# Substitutions in a minibinder against the MHD2 domain of BAI1-associated protein 3

A lone tyrosine stood out at this site on the MHD2 domain of human BAI1-associated protein 3, offering a broad aromatic ring on a helical surface rich in leucine, valine and alanine. A 75-residue minibinder was varied against that surface, and each trial was compared with the best design so far, called the baseline. All structures and binding outcomes here were computed predictions, not experimental measurements.

Target sequence: DEAVAPLMKYLDEKLALLNASLVKGNLSRVLEALWELLLQAILQALGANRDVSADFYSRFHFTLEALVSFFHAEGQGLPLESLRDGSYKRLKEELRLHKCSTRECIEQF

Starting binder: SKKESEAQYEAAMIAFEGWEAGLSEEEALEDFREYLREEGLDDPEEIARVERQFRAFFELFRRAKEYLSGGLLNE

Folding the sequences together gives this model.
């Protein structure tokens, strides 16, 4: 919640301004590029963070789902299938492996 | 025009690529200007519009990354 609120406020403001000046089809393309940028940023944060607490994974999970909801915009934005495909799937798998790898290493040793 | 519409999209892509590569806004803008020359966009008003849009895209990507990183790494 706190992690994503400033971002969503900024995006809401700037995308409204850009929407007024963009050809309609180009807004969708910009949103797709921005979505990819945000997923890459989350991947970087995961790689840089050594915290393995439940709070850590909860923050990442809620951030991802808040952003999916924001970009979907109740059907006015990107389709859910686009948002949850590609890099999103890779990120979810990386997050799962990050959590699972820590636990499985302990169990196997 | 169609050239301007495609330039809007390329502005977003070139801004994203330049920002990701660590270029300053001005360095990335020069890459965008080279694209505009190669495409033959020569109407000064169209050029001015797409360059303003380029700067807006670069700032959008930079700020979005800063807010997201600050929120995720703020402990």
């Amino acid at each position: 919640d706190e992690a994503v609120a400033p971002l969503m406020k900024y995006l809401d403001e700037k995308l409204a301004l850009l929407n007024a000046s963009l050809v309609k089809g180009n807004l969708s393309r910009v949103l797709e590029a921005l979505w990819e940028l945000l997923l890459q940023a989350i991947l970087q944060a995961l790689g840089a963070n050594r915290d393995v607490s439940a709070d850590f994974y909860s923050r990442f999970h809620f951030t991802l789902e808040a952003l999916v909801s924001f970009f979907h915009a109740e059907g006015q934005g990107l389709p859910l299938e686009s948002l949850r495909d590609g890099s999103y799937k890779r990120l979810k798998e990386e997050l799962r492996l990050h959590k699972c790898s820590t636990r499985e290493c302990i169990e196997q040793f | 025009s169609k050239k301007e519409s495609e330039a809007q999209y390329e502005a977003a892509m070139i801004a994203f690529e330049g920002w990701e590569a660590g270029l300053s806004e001005e360095e990335a803008l020069e890459d965008f200007r080279e694209y505009l020359r190669e495409e033959g966009l020569d109407d000064p008003e169209e050029i001015a519009r797409v360059e303003r849009q380029f700067r807006a895209f670069f700032e959008l990507f930079r700020r979005a990354k800063e807010y997201l990183s600050g929120g995720l790494l703020n402990e």

## Trial 1: F16V

With F16V, in the binder's first helix, the modelled interaction got stronger. The starting design could not be placed reliably on the target, whereas this variant settled with Val16 against target Leu37. Valine is compact and hydrophobic, so it may have fitted where a phenylalanine ring kept the helices apart, although there was no dependable starting pose to confirm that. F16V was carried forward.

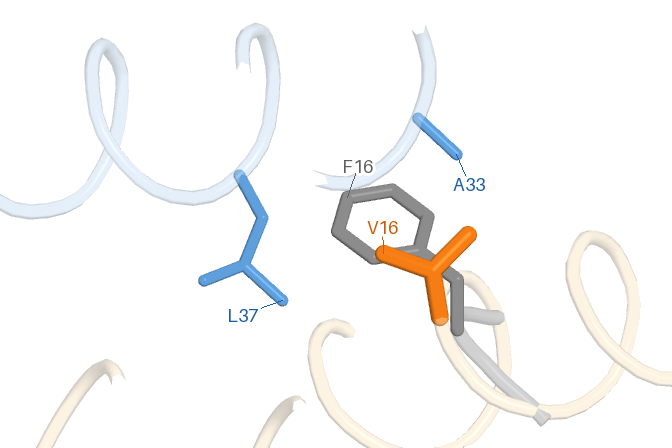
Binder substitution F16V near target Ala33 and Leu37, with the old side chain in gray, the new one in orange and target residues in blue. In every panel, a dashed line is a polar contact in that particular model; only those that persist from model to model count as bonds in the text.

## Trial 2: E75N

Changing the binder's last residue by E75N left predicted affinity about the same. The backbone of Glu75 had formed a hydrogen bond with target Arg59, while Asn75 found no lasting partner. Elsewhere, binder Gln8 lost its contacts with target Leu22 and Val23, but binder Gln53 reached Leu22 and binder Lys65 met target Leu37. These shifts may have cancelled out, and the baseline was unchanged.

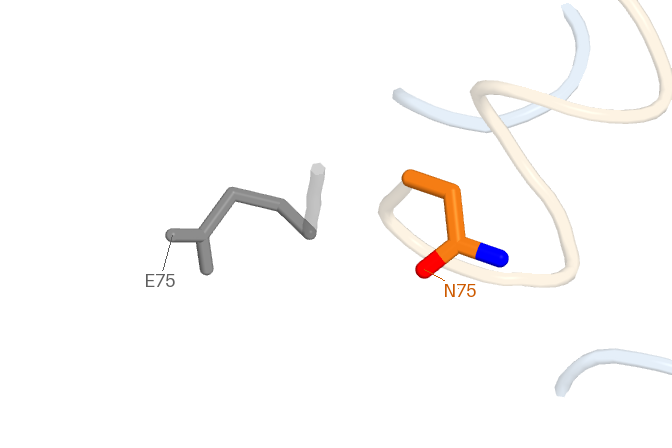
E75N, with the old binder laid onto the new pose and no target residue near enough to draw.

## Trial 3: A64V

A64V, in the binder's third helix, was expected to reduce affinity. Ala64 had lightly brushed target Leu7, Tyr10, Leu11, Leu34 and Leu38, and with valine the binder no longer had a well-defined position. Light contact with so hydrophobic a patch can suggest a cavity waiting to be filled, but here the methyl group probably used what room there was. Alanine stayed.

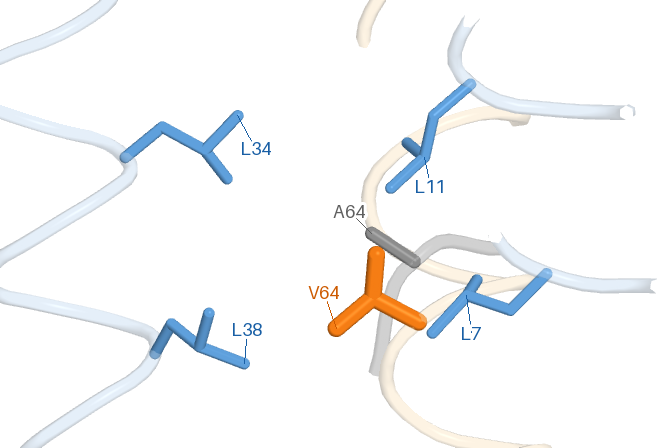
A64V among target Leu7, Leu11, Leu34 and Leu38.

## Trial 4: A64I

The calculation disfavored A64I as well. The light contacts of Ala64 again gave way to an uncertain binding arrangement. Isoleucine and valine both branch next to the backbone and favor helices less than alanine does, so crowding at a close approach between helices was a plausible reason for both results. The substitution was dropped.

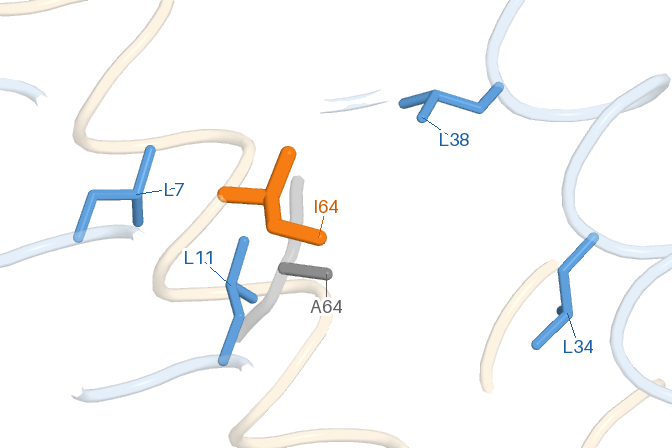
A64I with target Leu7, Leu11, Leu34 and Leu38.

## Trial 5: Y9K, W19V and L68I

Y9K, W19V and L68I were made together, and predicted affinity was far higher. In the binder's first helix, Tyr9 had rested against target Arg29, whereas Lys9 lay against target Asn26. Trp19 had only grazed target Leu37, but the smaller Val19 sat firmly on it. In the third helix, Ile68 kept the contacts that leucine had made with target Leu7, Leu38 and Ile42.

Binder Glu20 and Lys65 also gained contact with target Leu37, and binder Phe61 reached target Val30. Lys65 gave up target Ala41 and a hydrogen bond to target Gln44, while binder Leu72 left target Thr63. Removing bulky rings may have let the first helix seat better, but no single substitution could be credited. All three entered the baseline.

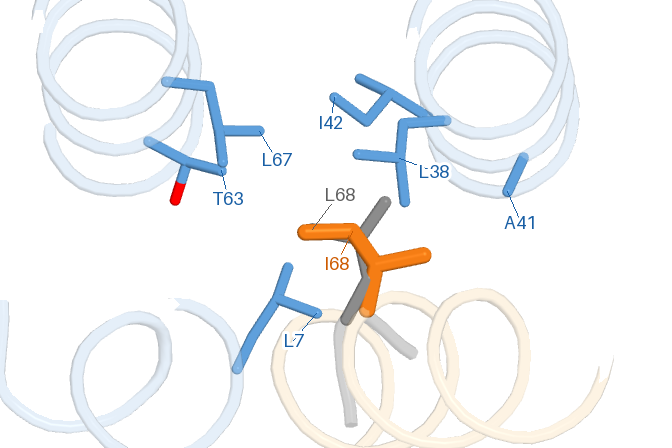
L68I surrounded by target Leu7, Leu38, Ala41, Ile42, Thr63 and Leu67.

## Trial 6: V16I

The V16I variant was expected to be a weaker binder. Val16 had touched both Ala33 and Leu37 of the target, and Ile16 retained only Ala33. New contacts from binder Ser5 to target Val23 and Asn26, and from binder Ala56 to target Leu18, evidently did not compensate. Taken with the phenylalanine result, this suggested a space suited to valine and little more, and Val16 was kept.

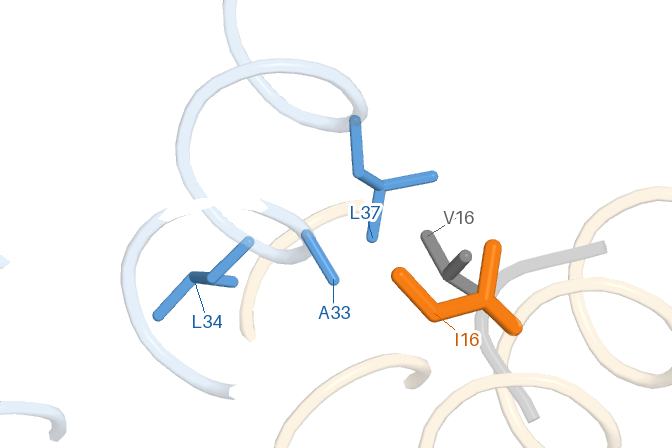
V16I beside target Ala33, Leu34 and Leu37.

## Trial 7: R63H

R63H, in the third helix, was slightly favored by the calculation. Both arginine and histidine lay against target Tyr10, and the compact imidazole ring may have been a somewhat neater partner. The surroundings changed too: binder Leu60 gained target Leu11 and Lys14, binder Tyr67 traded its Tyr10 contact for a hydrogen bond to the backbone of target Ala3, and binder Leu72 left target Ile42 and Ala45. The small benefit could therefore have been indirect. His63 was carried forward.

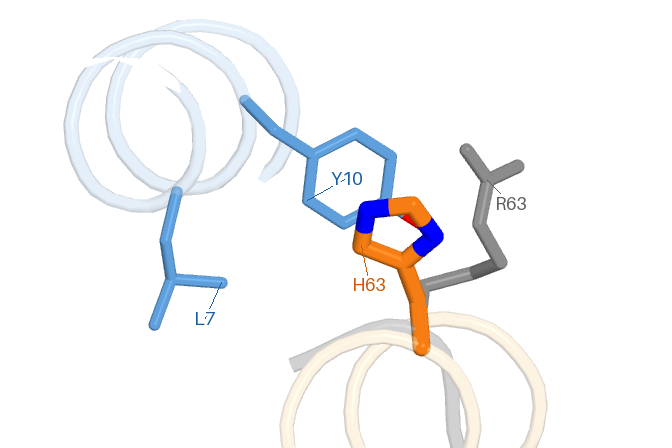
R63H next to target Leu7 and Tyr10.

## Trial 8: I68M

The modelled interaction got weaker with I68M. Ile68 had nestled among target Leu7, Leu38, Ala41 and Ile42, and methionine exchanged Ala41 for target Val4. Farther away, binder Gln8 lost contact with target Asn26, although the binder's tail gained contacts with target Ile42 and Asn49. A long, flexible side chain may have filled this hollow less snugly and cost more to hold still. The baseline retained isoleucine.

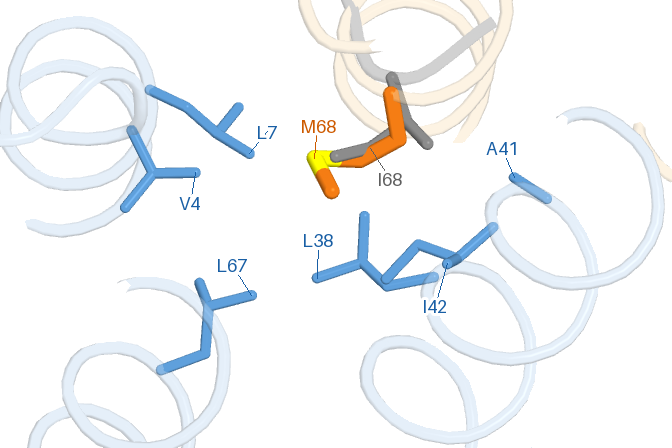
I68M among target Val4, Leu7, Leu38, Ala41, Ile42 and Leu67.

## Trial 9: E59R

Reversing a charge on the third helix with E59R made no appreciable difference to predicted affinity. Glutamate and arginine each merely skimmed target Tyr10, as would be expected at the rim of an interface. Other contacts shifted both ways, with binder Leu60, for example, gaining target Leu15 and Leu34 while losing Tyr10. The substitution was not adopted.

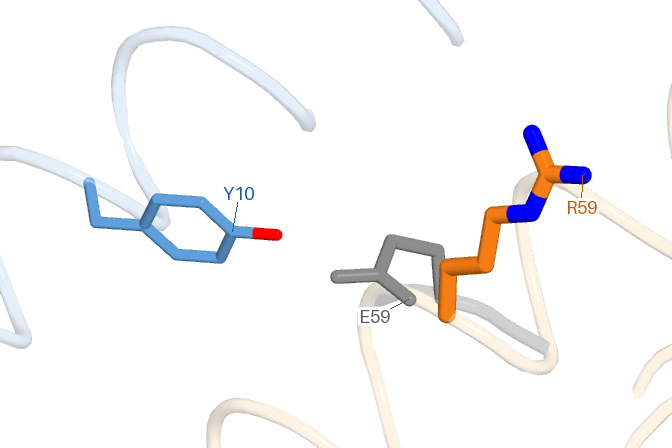
E59R near target Tyr10.

## Trial 10: H63Y

H63Y was neither favored nor disfavored by the calculation. Tyr63 kept histidine's contact with target Tyr10 and added target Leu7. Among other shifts, however, binder Leu60 lost Tyr10 and binder Ile68 lost Leu7, so the larger ring may simply have taken over surface that its neighbors had covered. His63 remained in the baseline.

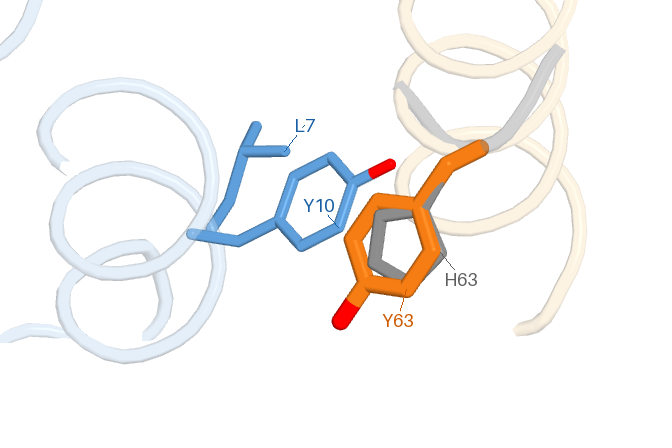
H63Y alongside target Leu7 and Tyr10.

## Trial 11: E75N

Applied to the current baseline, E75N was expected to enhance affinity slightly. This time both glutamate and asparagine formed a hydrogen bond to target Arg59 through the binder's backbone, an interaction that needs no particular side chain. The contacts did not explain the gain, but the contrast with trial 2 suggested that a small effect could depend on the rest of the binder. Asn75 was kept.

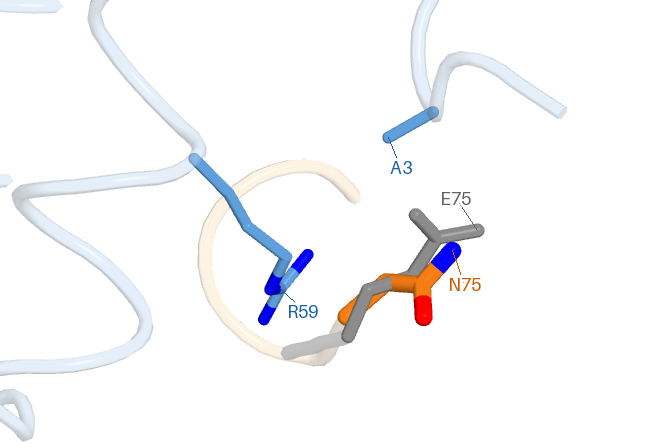
E75N with target Ala3 and Arg59.

## Trial 12: L60A

Predicted affinity held roughly steady after L60A. Binder Leu60 had spread from the third helix over target Tyr10, Leu11, Lys14 and Leu15, while alanine made only glancing contact with Tyr10 and Lys14. Binder Ser5 and Gln8 gained target Val23, but other contacts were lost, including that of binder Ile68 with target Leu38. Why so much trimming cost so little was not clear from the contacts. The baseline kept leucine.

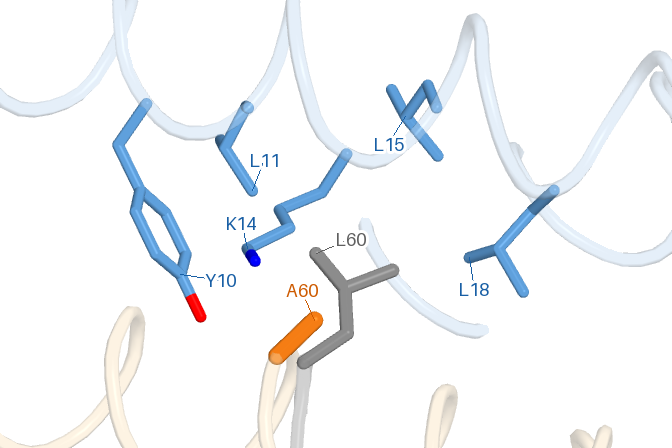
L60A facing target Tyr10, Leu11, Lys14, Leu15 and Leu18.

## Trial 13: A12V

A12V, in the first helix, gave what was expected to be a stronger binder. Alanine and valine both rested on target Val30, and the added methyl groups probably buried more of it. Binder Phe61 also gained target Ala33. The improvement came even though binder Leu73 left target Asn49 and binder Lys9 moved near the similarly positive target Arg29. Val12 joined the baseline.

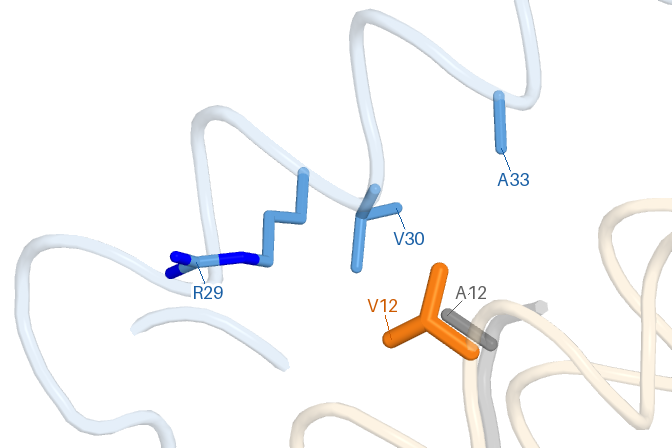
A12V beside target Arg29, Val30 and Ala33.

## Trial 14: I68E

With I68E, predicted affinity was far lower. Glu68 still lay against target Leu38, Ala41 and Ile42 but lost isoleucine's contact with target Leu7, and binder Leu60 lost target Leu11. The likely cost was stripping water from a carboxylate in a nonpolar hollow, which new contacts from binder Leu72 to target Ile42 and Thr63 could not repay. The substitution was discarded.

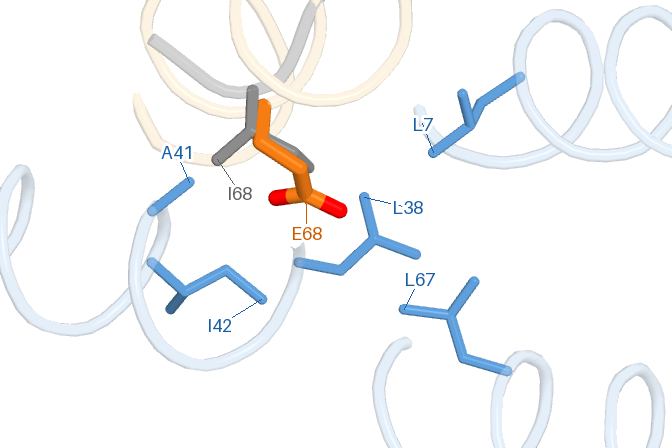
I68E among target Leu7, Leu38, Ala41, Ile42 and Leu67.

## The resulting design

The best design overall came from trial 13 and carried Y9K, A12V, F16V, W19V, R63H, L68I and E75N. Its predicted affinity was far higher than that of the start, and its modelled interface was well defined.

Final binder: SKKESEAQKEAVMIAVEGVEAGLSEEEALEDFREYLREEGLDDPEEIARVERQFRAFFELFRHAKEYISGGLLNN

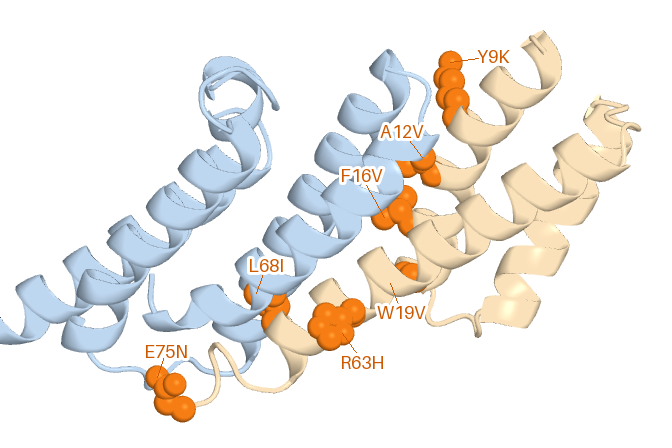
The whole final complex, with the target in pale blue, the binder in pale orange and side chains that differ from the start as orange spheres.

## What the predictions favored for this target

The predictions favored a closely sized hydrophobic face built from the binder's first and third helices. On the first, Val12, Val16 and Val19 covered target Val30, Ala33 and Leu37. Valine did better than alanine at position 12 and better than isoleucine or phenylalanine at 16, while Val19 was tested only alongside other substitutions.

On the third helix, the calculation preferred a small alanine at position 64 and a branched, nonpolar isoleucine at 68. A ring at 63 suited target Tyr10, with histidine and tyrosine about equal. Binder Phe57 and Phe61 covered the hydrophobic stretch from target Leu18 to Leu37, binder Leu73 met target Ala45, Leu46 and Phe56, and binder Gln8, Gln53 and Tyr67 formed hydrogen bonds to the target backbone, though none of these was varied. Binder positions 59 and 60 tolerated the changes tried, and position 75 mattered only slightly.

The changes to avoid, according to the predictions, were added bulk at binder positions 16 and 64, methionine at 68 and, above all, a negative charge in the nonpolar hollow that position 68 occupied.